Nanobody variants against a DUF306 domain-containing protein

The target was a DUF306 domain-containing protein from Pseudomonadota, possibly a single domain of it: MDFQSFLANGQVSVAFGTTYEALPEGFKTIRRHDIDKASGAFALYPDGIELLFEDGRLCLVQYEIARLGTLRLAGNIITGRTSLQDFKGYLDALRISYTECTQDDQQILVTTQHVKIYFENGMFATALKSW

The starting nanobody, numbered sequentially along its chain, was: ELQLVESGGGLVQAGGSLTVSCAASGRISSISGLGWSRQAPGKERELVAGISRYGYRLTADSVKGRFTISRDNAKNTLYLQMNSLKPEDTAMYYCAALPESGWYALSTGEADYWGQGTQVTVSG

Folding the sequences together gives this model.
Amino acid sequence: MDFQSFLANGQVSVAFGTTYEALPEGFKTIRRHDIDKASGAFALYPDGIELLFEDGRLCLVQYEIARLGTLRLAGNIITGRTSLQDFKGYLDALRISYTECTQDDQQILVTTQHVKIYFENGMFATALKSW
Amino acid sequence: ELQLVESGGGLVQAGGSLTVSCAASGRISSISGLGWSRQAPGKERELVAGISRYGYRLTADSVKGRFTISRDNAKNTLYLQMNSLKPEDTAMYYCAALPESGWYALSTGEADYWGQGTQVTVSG
């Protein structure tokens, strides 16, 4: 599941709202982390990418850099030391439109596809989309 | 060496409201996830609510719509606002800190740091 495509399109290879049973077989070999059986909440971490299911349906996709180590964007290596300014430059080079805001003392870029990109102390921390 | 201390528990009438707090000795903004679990006598510990460093919230179905988790990074404090309380909510409430986006640890007891708990008793 490609990071650049996620930022550009707000999608991964699995649609939001997909049930565990409807997942491709390759996902069913991945360790399932049950969070709360009564709510149907669990997570999968294919290649370290978080797929969170609530009520049995995919509701959040997250690329957390601390878990992933490195990512690629616009031909550049992205790490937990990638600055807000550099990240903006990469988005601009790819013509990915975004707005900037602050929420709960965190700097956030929000793409037109509703991917939220969080920065802590000016450095990239995570990119996520929820349904 | 993060330390978590819960407070605000007590006795409350059914239908009432209560806020429990969790004070941390470290900066909670640097912790991947924070959450509340509870354990009633004779029952297994269960997830109540979690909140990620990035503001994503997960709430157990049994309390959805009634309980709200929040965090105040300036005060290094996690909160659980509990409304429309029921006798079934009677339990010891524990605050927990998670090393990564490991929501499952709230239900399994495998979180890195736990508070000592605060008792909530709902009568009626």

All structures and binding outcomes here are predictions, and none has been tested by experiment.

The first trial made the edit Tyr56→Arg in the binder's CDR2, and predicted binding was much weaker than for the starting design, which remained the parent. Tyr56 had rested against target Leu52, Leu60 and Ser130 and hydrogen-bonded to Glu54. The variant could not be placed reliably, but arginine was probably a poor substitute for an aromatic ring over these leucines.

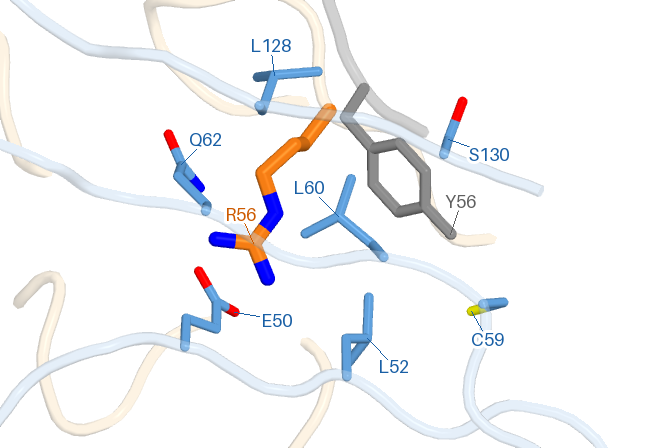
Tyr56→Arg is laid onto the parent's pose near target Leu52 and Leu60, with the old side chain gray, the new one orange and target residues blue. The close-ups each come from a single predicted structure, whose polar contacts are dashed; only those that persist from model to model count as bonds in the text.

Trial 2 combined Tyr56→Met with Ser101→Pro in CDR3. The modelled interaction got much weaker, with no dependable pose. Methionine lacks the hydroxyl that had reached target Glu54, and proline may have disturbed the backbone hydrogen bond between binder Ser101 and target Tyr45. Either edit could have been responsible.

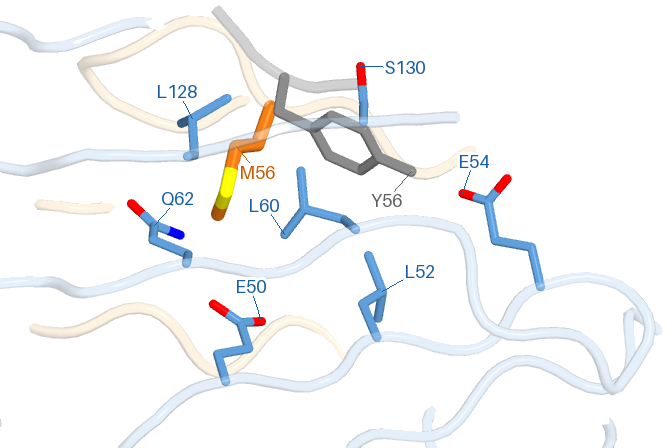
Tyr56→Met is overlaid on the parent's pose beside target Leu52, Glu54 and Leu60.

With Tyr54→Ile in CDR2, trial 3 gave weaker predicted binding. The tyrosine had lain across target strand residues Gln106, Tyr118, Thr126 and Leu128, with a backbone hydrogen bond to Tyr118. Isoleucine presumably covered less of that surface, although its placement was too uncertain to tell.

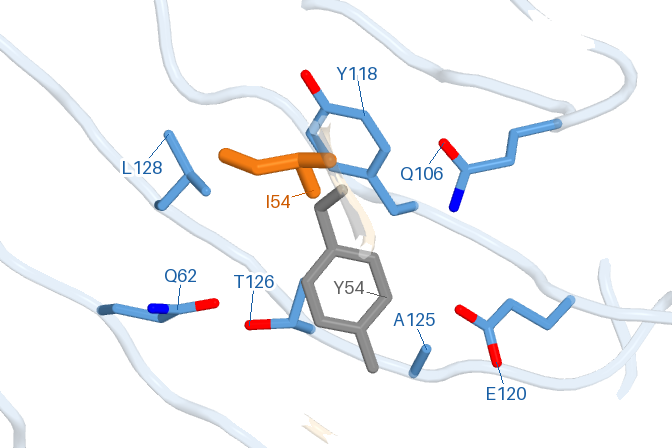
Tyr54→Ile is shown with target Gln106, Tyr118, Thr126 and Leu128.

Trial 4 paired Arg53→Lys with Arg57→Thr, both in CDR2. Predicted binding was stronger, and this variant became the parent. Lys53 kept the salt bridge to target Glu120 while giving up arginine's packing there and a backbone hydrogen bond to Gln106. Binder position 57 only grazed target Glu54 before and after. These contacts did not explain the gain, and neither edit was tested alone.

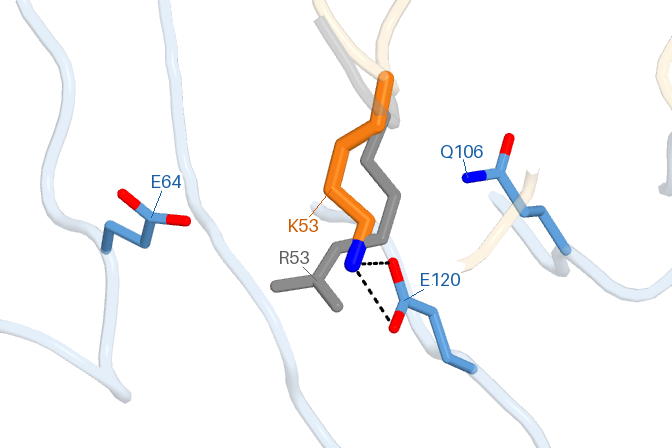
Arg53→Lys is shown near target Glu64, Gln106 and Glu120.

In trial 5, Tyr54→Val weakened the modelled interaction. Valine still touched target Tyr118 and Leu128, but it lost the contact with Thr126 and the hydrogen bonds that tyrosine made to Tyr118 and Glu120 in this parent. The smaller side chain apparently gained nothing in return.

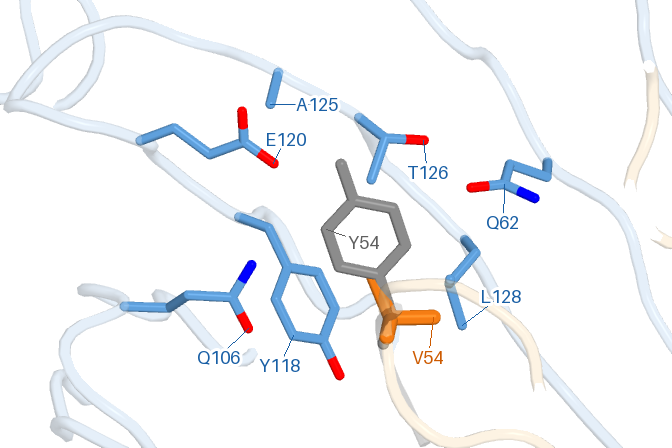
Tyr54→Val appears with target Tyr118, Glu120, Thr126 and Leu128.

Trial 6 combined Tyr54→Val with the reversion Thr57→Arg and with Gly102→Arg in CDR3. Predicted binding was much stronger, and all three edits were carried forward. Val54 made the same contacts as in trial 5, Arg57 only brushed target Glu54, and Arg102 lay at the fringe of target Tyr45 and Arg67.

The larger changes came elsewhere. Binder Ser32 gained a hydrogen bond to target Glu64, binder Ser101 gained one to target Glu50, and binder Glu100 settled against target Arg67. Binder Asp61 no longer sat near the like charge of target Asp55, while binder Tyr56 and Leu58 lost touch with target Ser130 and Ile35, respectively. Comparison with trial 5 suggested that one or both arginines had helped the binder seat differently.

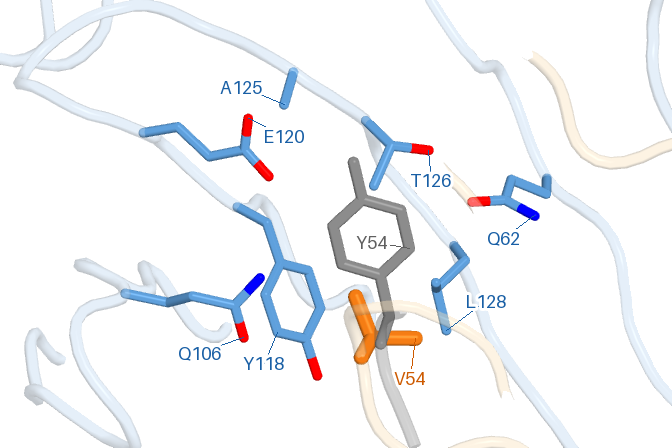
Tyr54→Val is drawn among target Gln106, Tyr118, Thr126 and Leu128.

Val54→Thr and Arg102→Ile, in trial 7, made predicted binding much weaker and left the binder without a reliable pose. Threonine resembles valine in shape but would bring a hydroxyl to the largely nonpolar contact with target Tyr118 and Leu128. Isoleucine may also have removed an indirect benefit of Arg102, and the two effects could not be separated.

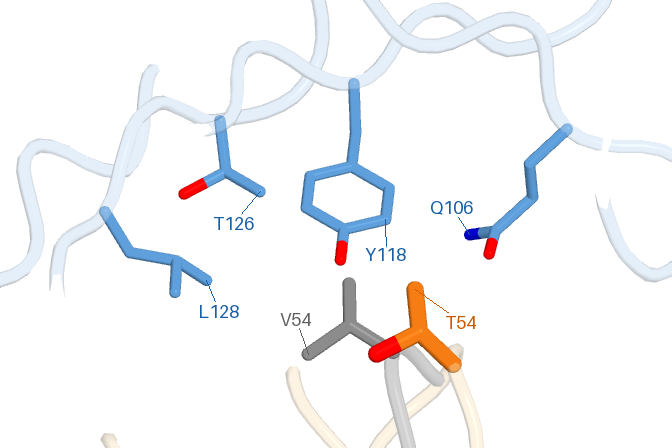
Val54→Thr is laid onto the parent's pose beside target Tyr118 and Leu128.

Trial 8 made Val54→Tyr and Ser101→Asn, and the modelled interaction got much weaker. Tyr54 regained target Gln106 and Thr126 and the hydrogen bond to Glu120. Ser101 had made backbone hydrogen bonds with target Tyr45, Glu64 and Arg67 as well as its bond to Glu50, and asparagine kept only the link to Arg67. The damage in CDR3 plausibly outweighed the added contact in CDR2.

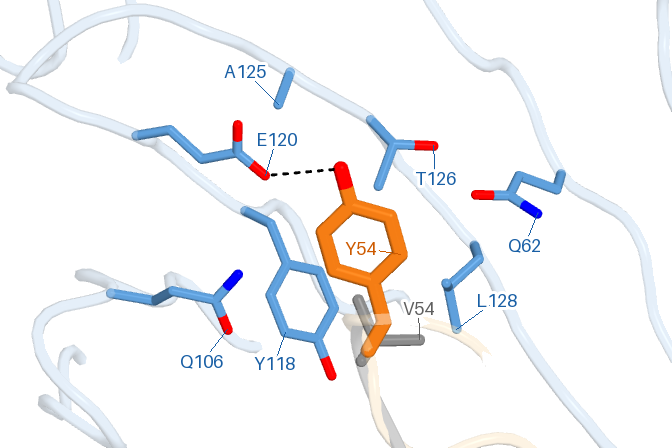
Val54→Tyr is shown with target Gln106, Tyr118, Glu120 and Thr126.

For trial 9, the edits were Val54→Tyr, Arg102→Leu and Thr108→Glu. Predicted binding was much weaker. Tyr54 again spread over its wider patch, Leu102 leaned against target Tyr45, and CDR3 position 108 had no lasting contact in either form. However, binder Glu100 lost its packing with target Arg67, and binder Ser101 lost its bonds to target Glu50 and Glu64. Extra packing seemed a poor exchange for that polar network.

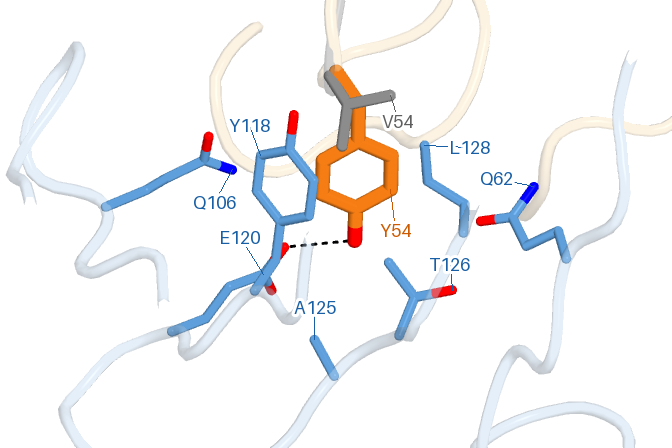
Val54→Tyr appears beside target Tyr118, Glu120, Thr126 and Leu128.

Trial 10 brought together Tyr56→Asn, Ser101→Tyr and Tyr104→Ser, and the modelled interaction was far weaker. No trustworthy pose emerged. The edits removed the ring over target Leu52 and Leu60, put a bulky residue into serine's hydrogen-bonding site, and took away the CDR3 ring that had met target His33 and Tyr45. Any of these could have done the harm.

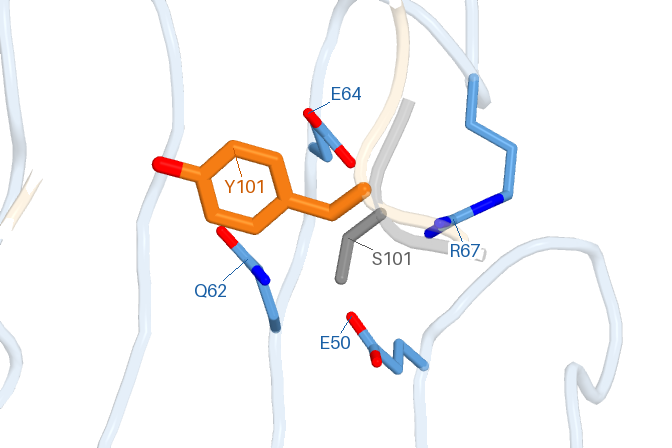
Ser101→Tyr is overlaid on the parent's pose near target Glu50, Gln62, Glu64 and Arg67.

The single CDR2 edit of trial 11, Leu58→Lys, left predicted binding much weaker. Leucine had rested against target Glu54, so a salt bridge might have seemed within reach, yet the variant had no well-defined pose. The site, which also lies near target Leu52, probably favored a nonpolar side chain.

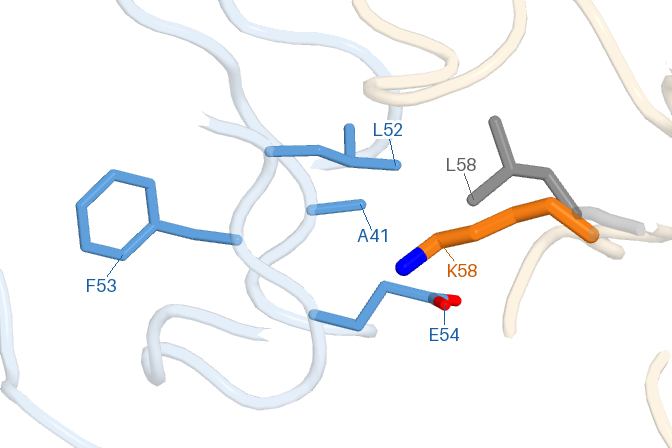
Leu58→Lys is laid onto the parent's pose near target Ala41, Leu52 and Glu54.

Trial 12 made Tyr56→Phe, Arg102→Glu and Glu110→Gly. The modelled interaction weakened greatly. Phe56 kept target Leu52 and Leu60 but lost the hydrogen bond to Glu54. Glu102 formed a salt bridge with target Arg67, while binder Ser101 lost its bond to target Glu50, and CDR3 position 110 had no persistent contact. The lost hydrogen bonds were a likely cost, which the new charge pair did not offset.

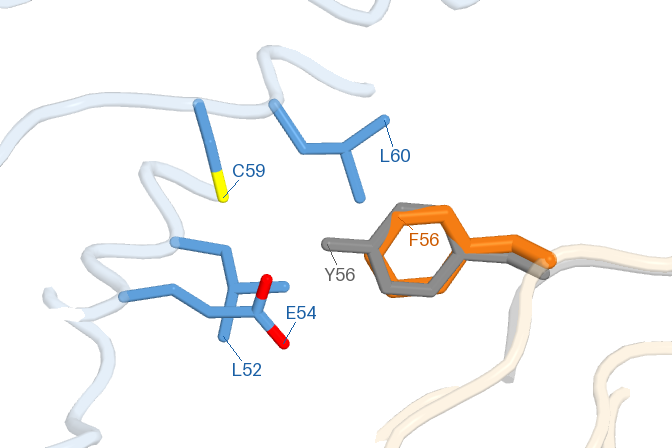
Tyr56→Phe is shown with target Leu52, Glu54, Cys59 and Leu60.

With Ser101→Asn and Arg102→Leu in trial 13, predicted binding was much weaker, and the binder could not be positioned with confidence. Asparagine had already accompanied the loss of bonds to target Tyr45, Glu50 and Glu64 in trial 8. It may simply have been too large for serine's site, though neither trial isolated it.

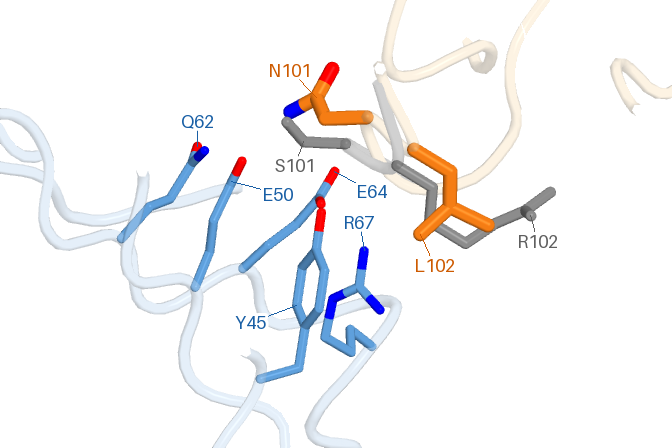
Ser101→Asn and Arg102→Leu are drawn with target Tyr45, Glu50, Glu64 and Arg67.

Trial 14 combined Ser32→Lys in CDR1 with Val54→Tyr and Tyr56→Lys, and the modelled interaction got weaker. Lys32 exchanged a hydrogen bond to target Glu64 for a salt bridge to Glu120, to which binder Tyr54 also hydrogen-bonded. Lys56 stayed against target Leu52 and Leu60 and formed a salt bridge with Glu54. These charge pairs may have softened the loss, which was smaller than in the earlier trials that replaced Tyr56.

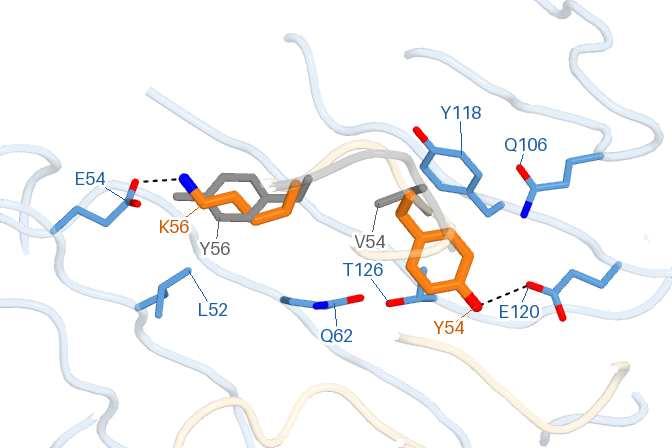
Val54→Tyr and Tyr56→Lys appear with target Leu52, Glu54, Tyr118 and Glu120.

In trial 15, Pro99→Asp in CDR3 made predicted binding much weaker. Proline had only skimmed target Glu64 and Ala66, and the variant had no reliable placement. A negative charge near target Glu64, and next to the binder's own Glu100, may have been repelled.

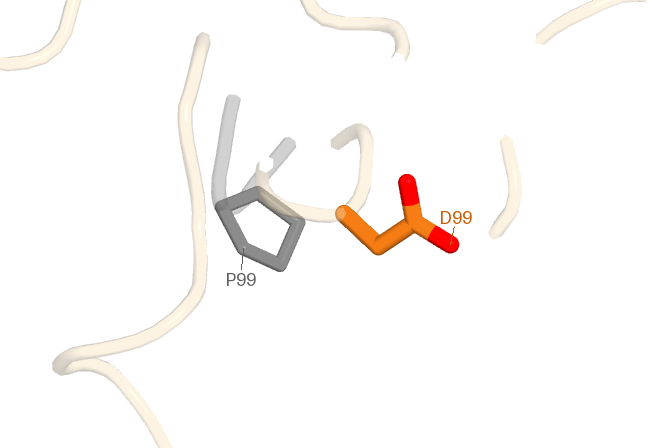
Pro99→Asp is shown with no target residue close enough to be drawn.

Val54→Tyr, Leu98→Gly and Arg102→Leu made up trial 16, and the modelled interaction was much weaker. Tyr54 recovered its broad contact, and binder framework residue Leu47 reached target Asp36, but neither Gly98 nor Leu102 held on to the target. Hydrogen bonds from binder Ser32, Asp61 and Ser101 to target Glu64, Asp36 and Tyr45, respectively, disappeared. Glycine may have loosened the base of CDR3, although the other two edits had also been present in trial 9.

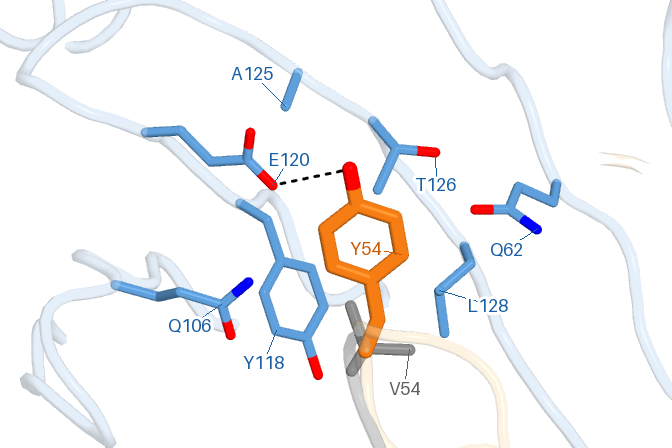
Val54→Tyr is drawn beside target Gln106, Tyr118, Glu120 and Leu128.

In trial 17, Pro99→Lys made predicted binding stronger, and the variant became the parent. Like proline, lysine made only glancing contact with target Glu64 and Ala66, while binder Leu58 gained contact with target Leu52. Direct contacts explained little. Since aspartate had the opposite effect at the same position, longer-range attraction to the acidic target surface was a reasonable inference.

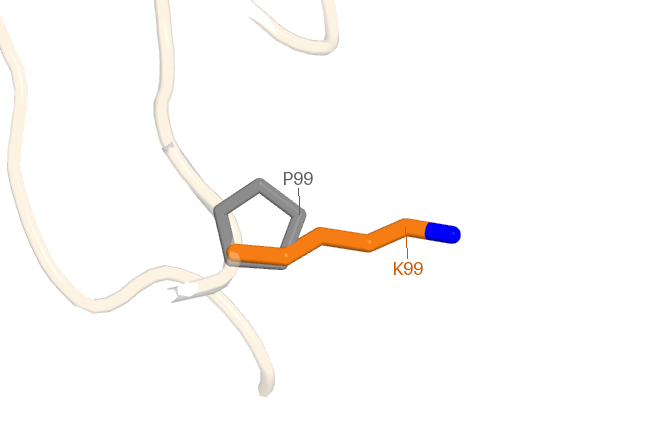
Pro99→Lys is shown with no target residue near enough to appear.

Trial 18 made Ser32→Tyr, Val54→Asn and Tyr56→Arg, and the modelled interaction got much weaker. Tyr32 hydrogen-bonded to target Gln62 and lay against Glu64, replacing serine's bond to that glutamate. Asn54 kept target Tyr118 but lost Leu128. Arg56 formed a salt bridge with target Glu54 and kept Leu60, but lost Leu52 and Ser130. Poorer coverage of the target's leucines probably contributed.

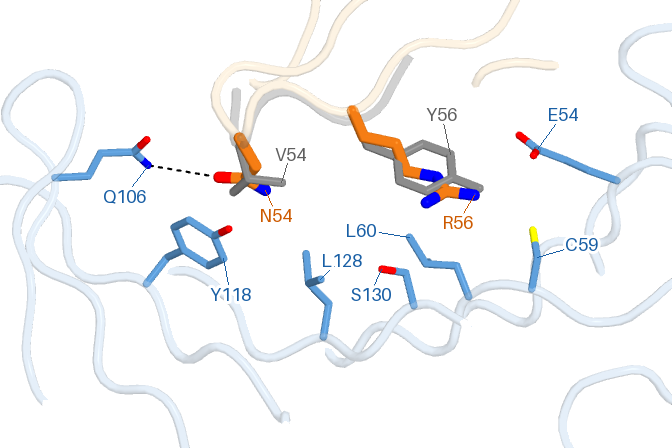
Tyr56→Arg and Val54→Asn are shown with target Glu54, Leu60, Tyr118 and Leu128.

The best design overall came from trial 17, with much stronger predicted binding than the start. It carried Arg53→Lys, Tyr54→Val, Pro99→Lys and Gly102→Arg: ELQLVESGGGLVQAGGSLTVSCAASGRISSISGLGWSRQAPGKERELVAGISKVGYRLTADSVKGRFTISRDNAKNTLYLQMNSLKPEDTAMYYCAALKESRWYALSTGEADYWGQGTQVTVSG

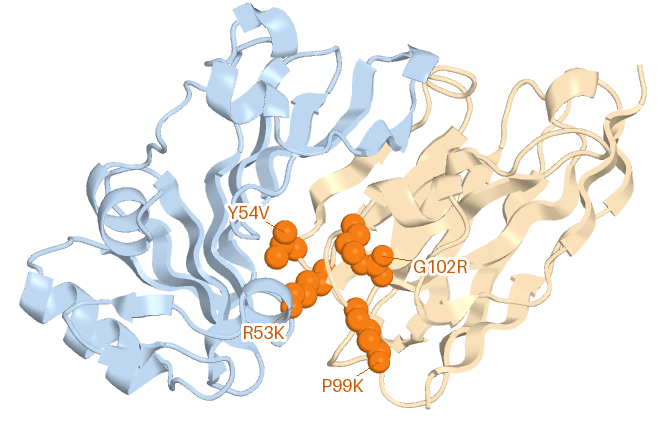
The final complex is shown with the target pale blue, the binder pale orange and the side chains that differ from the start as orange spheres.

The predictions favored a binder whose CDR2 covered the nonpolar parts of the target's strands while pairing with the acids beside them. Tyr56 did both, with its ring on target Leu52 and Leu60 and a hydrogen bond to Glu54, and every variant that replaced it had weaker predicted binding. Around it, the preferred residues were a nonpolar Leu58, a positive side chain at 53 for target Glu120, and Val54 against target Tyr118 and Leu128. Valine was favored only in the company of binder Arg57 and Arg102, and tyrosine did better without them.

In CDR3, the predictions favored lysine at 99 and a small polar Ser101 bonded to target Tyr45, Glu50, Glu64 and Arg67. Binder Glu100 paired with target Arg67, binder Trp103 and Ser107 held target Ile35, and binder Tyr104 covered target His33 and Tyr45. Outside that loop, binder Ser32 and Asp61 added hydrogen bonds to target Glu64 and Asp36. Binder Arg102 appeared worth keeping despite the nearby like charge of target Arg67, though it was never changed alone. The predictions argued against an acid at binder position 99, lysine at 58 and, less directly, larger residues at 101 or small polar ones at 54. They also disfavored added packing or salt bridges that came at the expense of the hydrogen bonds around binder Ser101.